Researcher: A helical tryptophan lies among hydrophobic strand residues at this site on the DUF4376 domain-containing protein from Mesorhizobium.

The target is: MMDASAIVAVSFQDGSVGRMQLFGGSADEEIQVQVDQNTETWAAIGLKAVSWHRCELTDFPVDHHDFRNAWTVADGKIVVDLEKAREVTRQRLRAERAPVLAEKDIDAFKAMEAGDTAALAVVSAEKQRLRDITQLPAIEAAKTIADLRAVKLGGQQSPATSTPQLSSRRKETPQCA

The starting minibinder is: MEKIEITEELKEKVIEFLKENGFDPKEPEIERFGDRIYVKLPDGSTFPFGLVDDEISSVFFLF

Here is the predicted structure of the unmutated complex.
Amino acid sequence: MMDASAIVAVSFQDGSVGRMQLFGGSADEEIQVQVDQNTETWAAIGLKAVSWHRCELTDFPVDHHDFRNAWTVADGKIVVDLEKAREVTRQRLRAERAPVLAEKDIDAFKAMEAGDTAALAVVSAEKQRLRDITQLPAIEAAKTIADLRAVKLGGQQSPATSTPQLSSRRKETPQCA
Amino acid sequence: MEKIEITEELKEKVIEFLKENGFDPKEPEIERFGDRIYVKLPDGSTFPFGLVDDEISSVFFLF
């Protein structure tokens, strides 16, 4: 269990900011060594550090963990940028959909082996919904971080019970594509 | 920067550190390359830890 000897905000070329914690020495030279040692890691994701400054843990947003990639500096404070938070949400949804799409690939294969064209159409429609998940209107309509946290992969209801109040959609001959 | 087998002790330290900082490191992928440990979470988040003499000397919170 370690307590940090220094808390540092690292600023990047795109306006984002990250938190670095050192355990041990906290001189400017030691901080710069750690910043330099991360150069390749950051470059792999398209980031280049442009400056850093000492700060305290309490200078970071209370909701910072799940939206840390949306941190930016505004008026000398580290805040969550809502537009960047929308992109964080899109990335979360992309990560969450990957195993679900893998399951749907298996379902499609089984439907094809069985010659079940109705089941294949249902699977194809669900795959299309998942492909388009990052276009959910709720992402653009969100006004707060809490709104973005509420956006779920299953908000489109993928199980057969997706319409218990609305009857099955199969009567409307839903179009996948 | 060669992949090095990470000890269970270091794995436990990086996981505990992330939990104390409010992360939920379920199913983390933990790899060590030289003096760096990378913890990757299922949501794509990556946390680089720096080592000095096999002890954690820094961590960076981005992604």
């Amino acid at each position: 269990m370690m307590d940090a000897s220094a808390i540092v905000a690292v600023s990047f070329q795109d306006g984002s900011v990250g938190r670095m914690q050192l355990f041990g020495g906290s001189a400017d030279e030691e901080i710069q060594v750690q910043v330099d040692q991360n150069t390749e890691t950051w470059a792999a994701i398209g980031l280049k550090a442009v400056s850093w400054h000492r700060c305290e843990l309490t200078d970071f947003p209370v909701d910072h963990h799940d939206f840390r990639n949306a941190w930016t500096v505004a008026d000398g404070k580290i805040v969550v940028d809502l537009e960047k938070a929308r992109e964080v949400t899109r990335q979360r949804l992309r990560a969450e959909r990957a195993p679900v799409l893998a399951e749907k690939d298996i379902d499609a294969f089984k439907a094809m082996e069985a010659g079940d064209t109705a089941a294949l159409a249902v699977v194809s429609a669900e795959k299309q919904r998942l492909r388009d998940i990052t276009q959910l209107p709720a992402i653009e309509a969100a006004k707060t971080i809490a709104d973005l946290r509420a956006v779920k992969l299953g908000g489109q209801q993928s199980p057969a019970t997706s319409t218990p109040q609305l009857s099955s959609r199969r009567k409307e001959t839903p179009q996948c594509a | 920067m060669e992949k090095i087998e990470i000890t269970e002790e270091l794995k436990e330290k990086v996981i505990e550190f992330l939990k104390e900082n409010g992360f939920d490191p379920k199913e983390p992928e933990i790899e060590r390359f030289g003096d760096r440990i990378y913890v990757k979470l299922p949501d794509g988040s990556t946390f680089p830890f720096g080592l000095v003499d096999d002890e954690i000397s820094s961590v960076f919170f981005l992604f």

How do they meet?

Modeller: Structures and outcomes here are all computed, not measured. The binder's fourth strand pairs backbone to backbone with target R19, Q21 and F23, placing binder F60 against that tryptophan, W42. Each mutant is built on the best design so far and compared with it.

Researcher: What do S58N, F60W and F61D do in that strand?

Modeller: They are predicted to impair binding. The pose shifts, and the bulkier W60 keeps target M20 and W42 but loses V10, F12, G18 and R19. New hydrogen bonds from N58 and a salt bridge from D61 to target R68 apparently don't compensate.

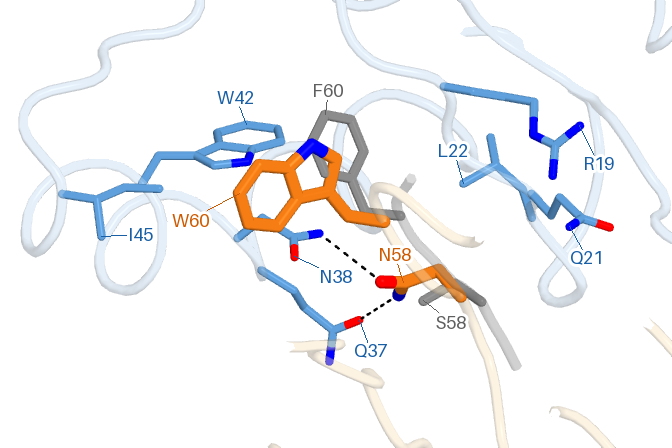
F60W and S58N near target Q37, N38 and W42, with old side chains gray, new ones orange and target residues blue. The close-ups each come from a single predicted structure, whose polar contacts are dashed; the text follows the consensus of the predictions, so the two can differ.

Researcher: And Y38L in the second strand, with F60I and F61Y?

Modeller: That mutant is less likely to bind, by the model. Leucine cannot make Y38's hydrogen bond to target T41, and isoleucine lacks F60's ring, but without a reliable pose these are only possible causes.

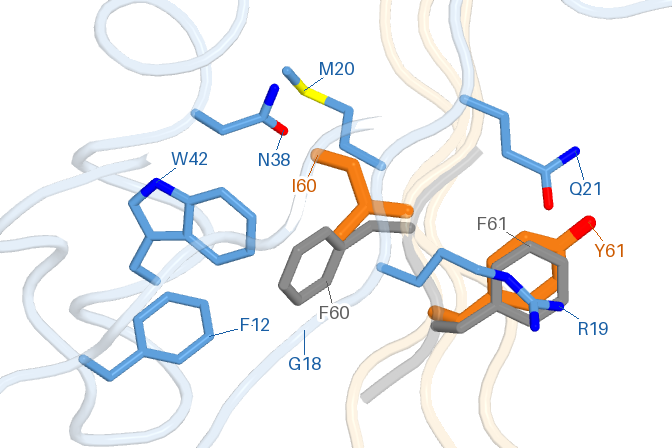
F60I and F61Y with target F12, R19 and W42.

Researcher: What about F60E alone?

Modeller: It is expected to reduce affinity. Its placement is uncertain, but burying a charge among target V10, F12, M20 and W42 would probably be costly.

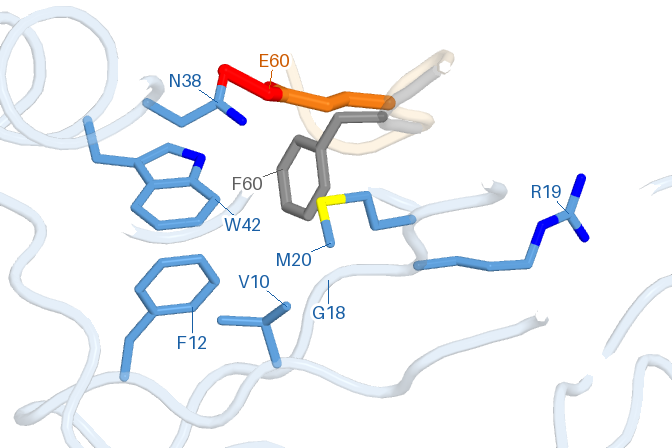
F60E with target V10, F12, M20 and W42.

Researcher: How do R36Y, S45D and P48L fare, in the second and third strands?

Modeller: Predicted binding is about unchanged, so they aren't kept. Y36 still hydrogen-bonds to target N38, D45 turns a hydrogen bond with target R68 into a salt bridge, and L48 rests against target T41. Losses elsewhere, including binder Y38's hydrogen bond, may offset the gains.

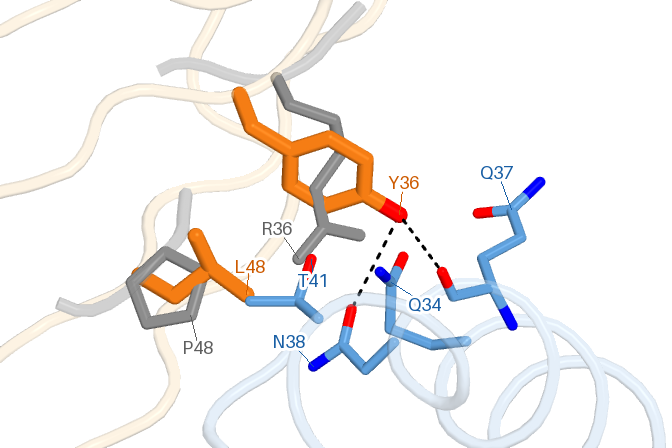
R36Y and P48L with target Q37, N38 and T41.

Researcher: Take E20L in the first helix, G22S in the following loop and F47Q in the third strand.

Modeller: The combination underperforms in silico. Originally E20 touches target M1, G22 grazes target H65 and F47 lies against target R68. Losing the ring beside that arginine may matter, though the new geometry is unresolved.

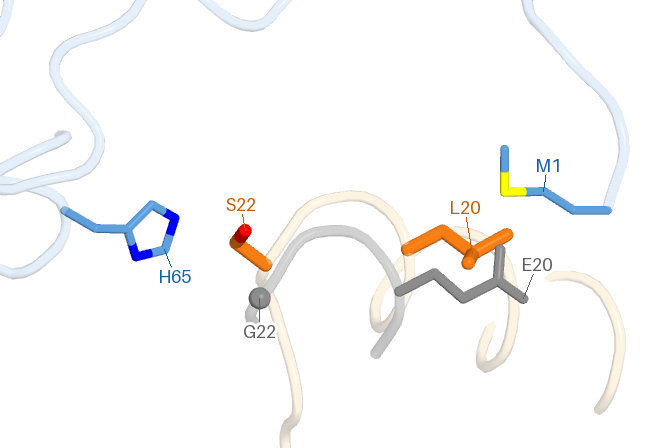
E20L and G22S with target M1 and H65.

Researcher: What of I56V, S58G and F63Y, toward the C-terminus?

Modeller: This mutant is predicted to bind far more weakly, and has no dependable pose. Valine might reach target M2 and F23 less well, while glycine removes the hydroxyl that bonds to target Q34 and may loosen the strand. Tyrosine adds polarity where F63 meets target I45.

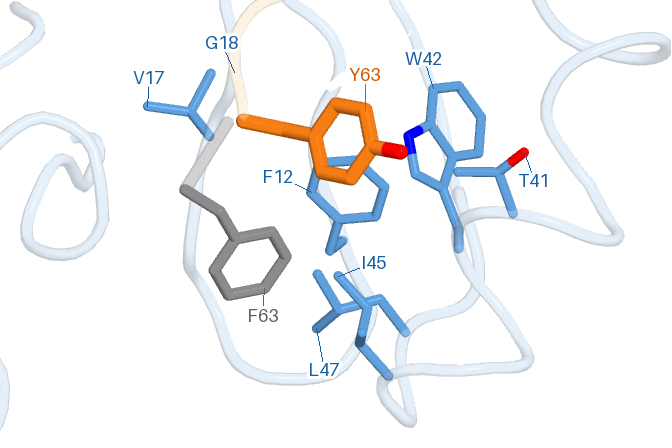
F63Y overlaid on the earlier pose, with target W42, I45 and L47.

Researcher: And the loop substitution P42I, with I56F and V59E?

Modeller: They are expected to reduce affinity greatly. P42 only brushes the target, whereas I56 and V59 both lean on target F23. Extra bulk and charge may disrupt that patch, but there is no trustworthy structure to confirm it.

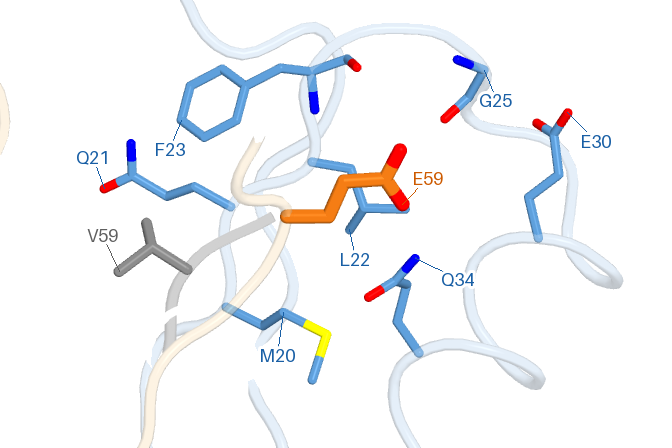
V59E overlaid on the earlier pose, with target Q21, F23 and E30.

Researcher: What does reversing a charge with R36D do?

Modeller: It is predicted to impair binding. Arginine hydrogen-bonds to target N38, while aspartate, probably too short, makes no lasting contact. Binder F63 also loses its contacts with target I45 and N69.

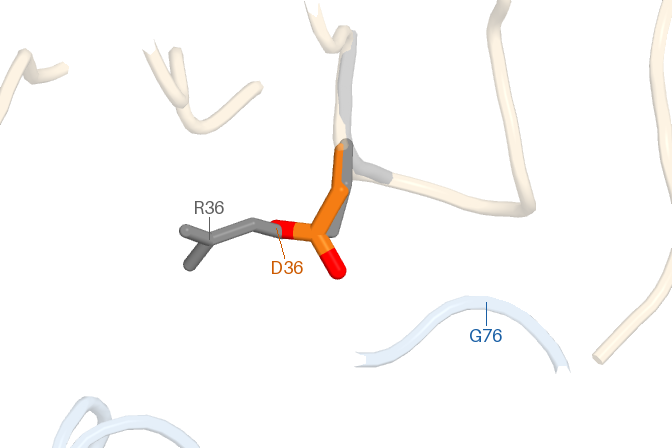
R36D with target G76, the old binder overlaid on the new pose.

Researcher: And a larger ring, F61W?

Modeller: The mutant underperforms in silico. Tryptophan keeps the backbone pairing and packing with target R19 but loses Q21, suggesting that phenylalanine fits better across the two.

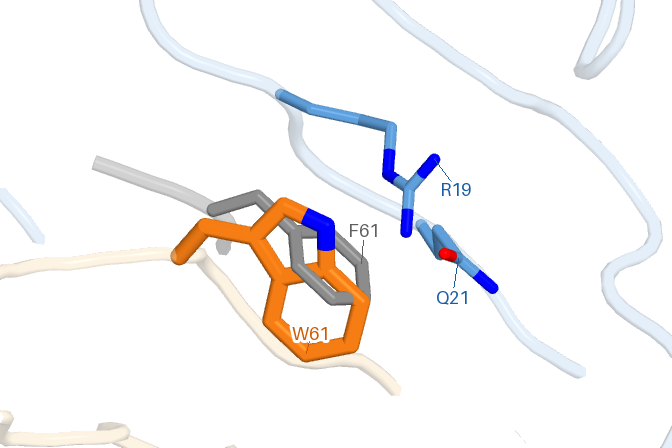
F61W with target R19 and Q21.

Researcher: How about Y38W, F60M and F61Q?

Modeller: Binding is predicted to be weaker. M60 keeps the same neighbours as phenylalanine, but W38 loses the hydrogen bond to target T41, and Q61 exchanges packing against target R19 and Q21 for a hydrogen bond to R19. No one substitution can be blamed.

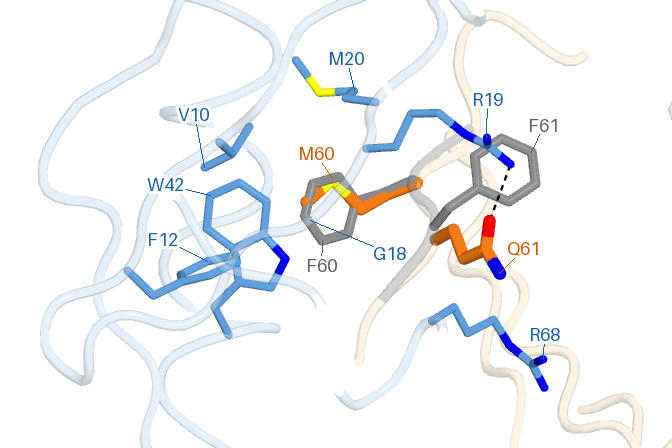
F60M and F61Q with target R19, M20 and W42.

Researcher: What happens with binder F17S, F23M and L62V?

Modeller: The model makes this mutant less likely to bind. In the helix, S17 lets go of target F23. In the loop, M23 loses target H65 and scarcely reaches R68. In the fourth strand, V62 keeps target G18 but loses F12, L47 and N69. Thinner packing is the likely cause.

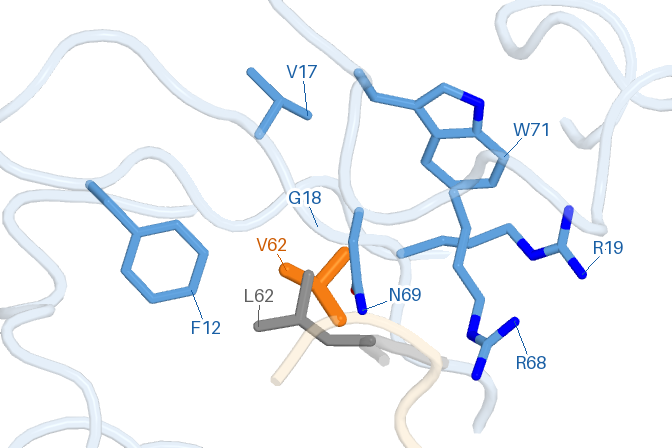
L62V with target F12, G18 and N69.

Researcher: F60Y adds only a hydroxyl. What follows?

Modeller: It is expected to reduce affinity. The ring stays against target M20 and W42 but loses V10 and F12, so that nonpolar end of the pocket seems ill suited to a hydroxyl.

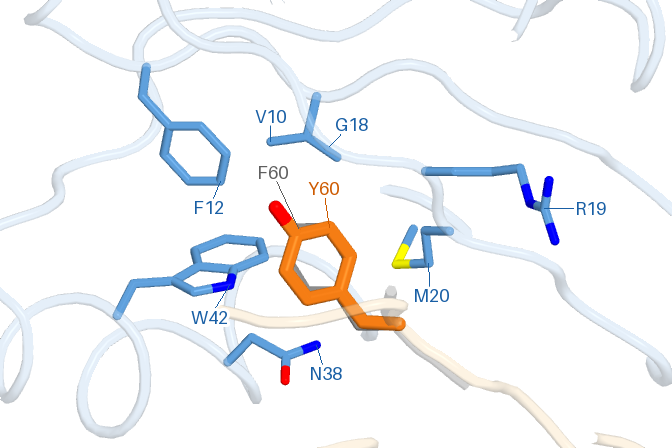
F60Y with target V10, F12 and W42.

Researcher: And M1L, at the binder's N-terminus?

Modeller: It performs about the same in silico. Neither side chain holds a contact with the target. The starting sequence remains the best design so far.

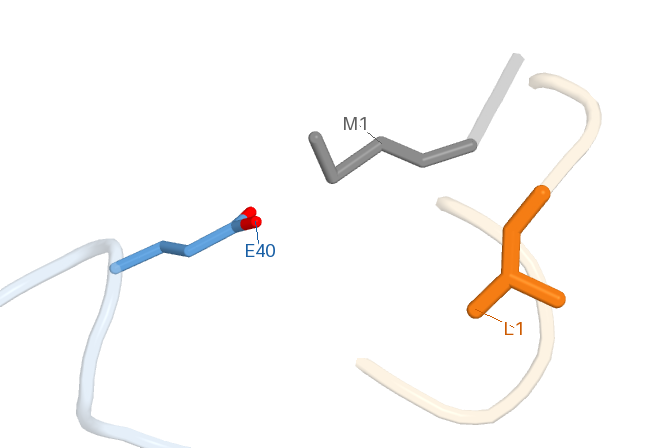
Binder M1L with target E40.

Researcher: What about S45D, P48I and S58N together?

Modeller: They are predicted to improve binding, and all are carried forward. D45 forms a salt bridge with target R68, I48 settles against target T41, which proline hardly reaches, and N58 adds target L22 while still hydrogen-bonding to Q34. The pose shifts, bringing binder R36 onto target Q37. S45D and S58N each appear in earlier mutants that bring no gain, so the credit goes to the combination.

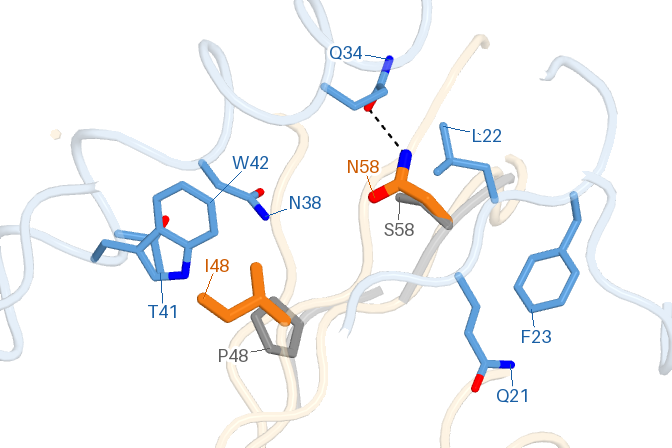
S58N and P48I with target L22, Q34 and T41.

Researcher: On that background, what does F61L do?

Modeller: The mutant is predicted to bind more weakly. Like tryptophan, leucine keeps target R19 and loses Q21, so hydrophobicity alone seems insufficient here.

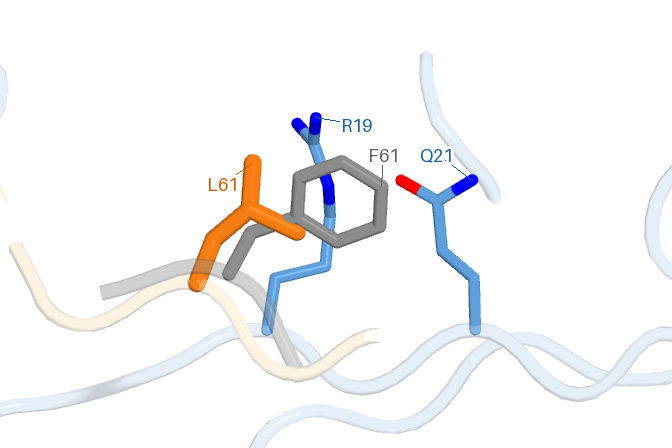
F61L with target R19 and Q21.

Researcher: And R36Q, F60Y and F61D?

Modeller: They underperform in silico. In a shifted pose, Q36 still hydrogen-bonds to target N38 but loses Q34, and Y60 again misses target V10 and F12. D61 gains a salt bridge to target R19 but gives up the backbone pairing, which may fray the shared sheet.

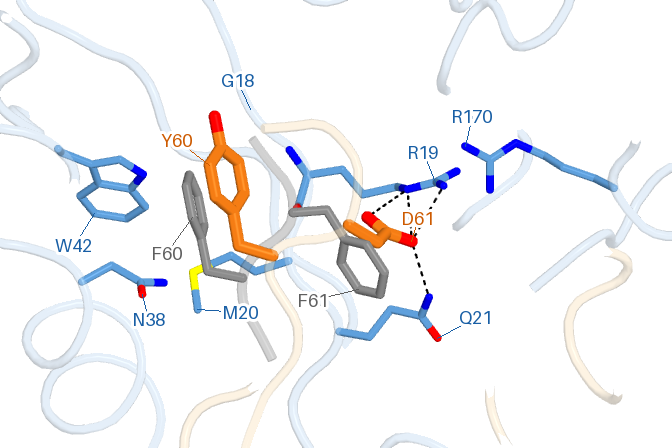
F60Y and F61D with target R19, M20 and W42.

Researcher: What comes of N58S, F60I and F63R?

Modeller: That mutant is far less likely to bind, by the model. The pose moves, S58 loses target L22, and I60 loses target V10, F12, G18 and R19. R63 hydrogen-bonds to target S16 and N69 but abandons phenylalanine's packing against target R19, R68 and W71. These losses probably add up.

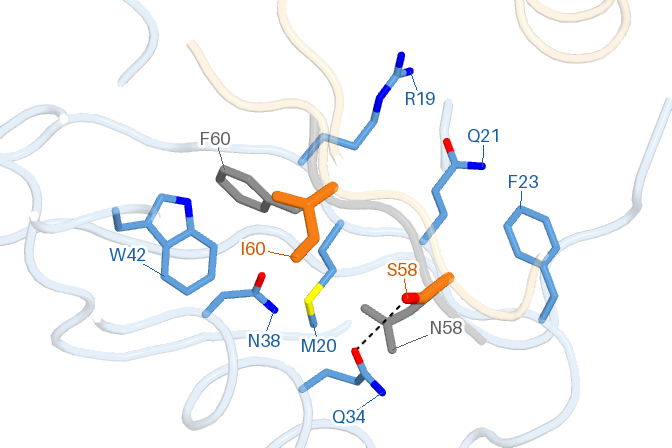
F60I and N58S with target M20, Q34 and W42.

Researcher: And F17M, in the first helix?

Modeller: It is expected to enhance affinity, and it is kept. Methionine touches target F23 just as phenylalanine does, so that contact alone doesn't explain the gain. Its flexibility may help the binder settle, since binder F23 regains target H65 and R68, and binder L62 regains target F12.

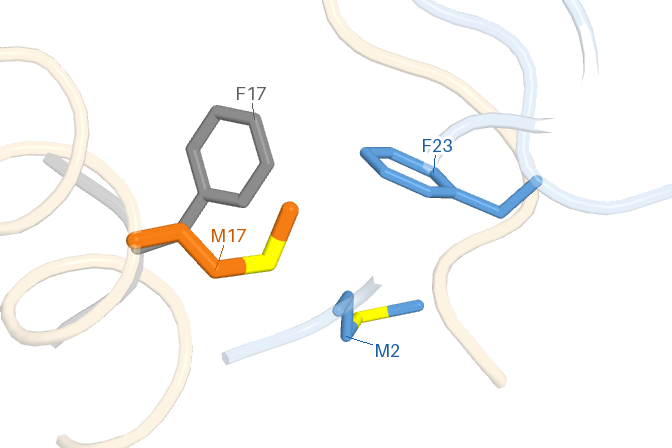
F17M with target M2 and F23, the old binder overlaid on the new pose.

Researcher: Which design is best overall?

Modeller: The one carrying F17M, S45D, P48I and S58N. It is predicted to bind far more tightly than the start, with a confidently modelled interface.

Its sequence is: MEKIEITEELKEKVIEMLKENGFDPKEPEIERFGDRIYVKLPDGDTFIFGLVDDEISNVFFLF

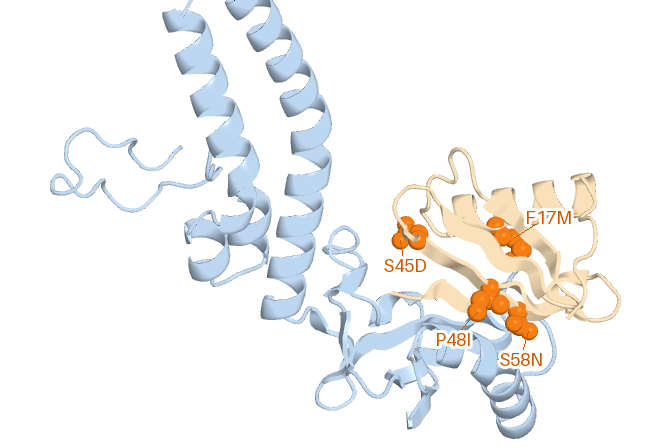
The final complex, with the target pale blue, the binder pale orange and side chains that differ from the start as orange spheres.

Researcher: So what does this target want from a binder?

Modeller: The predictions favor a strand paired with target R19, Q21 and F23, bearing phenylalanine at binder position 60 for the pocket of target V10, F12, M20 and W42, and another at 61 to span target R19 and Q21. Single substitutions argue against glutamate or tyrosine at 60, tryptophan or leucine at 61, and aspartate at 36, where a longer hydrogen-bonding side chain reaches target N38. They also favor methionine over phenylalanine at 17.

With less certainty, since the evidence comes from combinations, the predictions favor binder D45 beside target R68, I48 against target T41 and N58 by target L22 and Q34. They also favor keeping binder F23, V59, L62 and F63, and avoiding trades of hydrophobic packing along the paired strand for charged or polar contacts.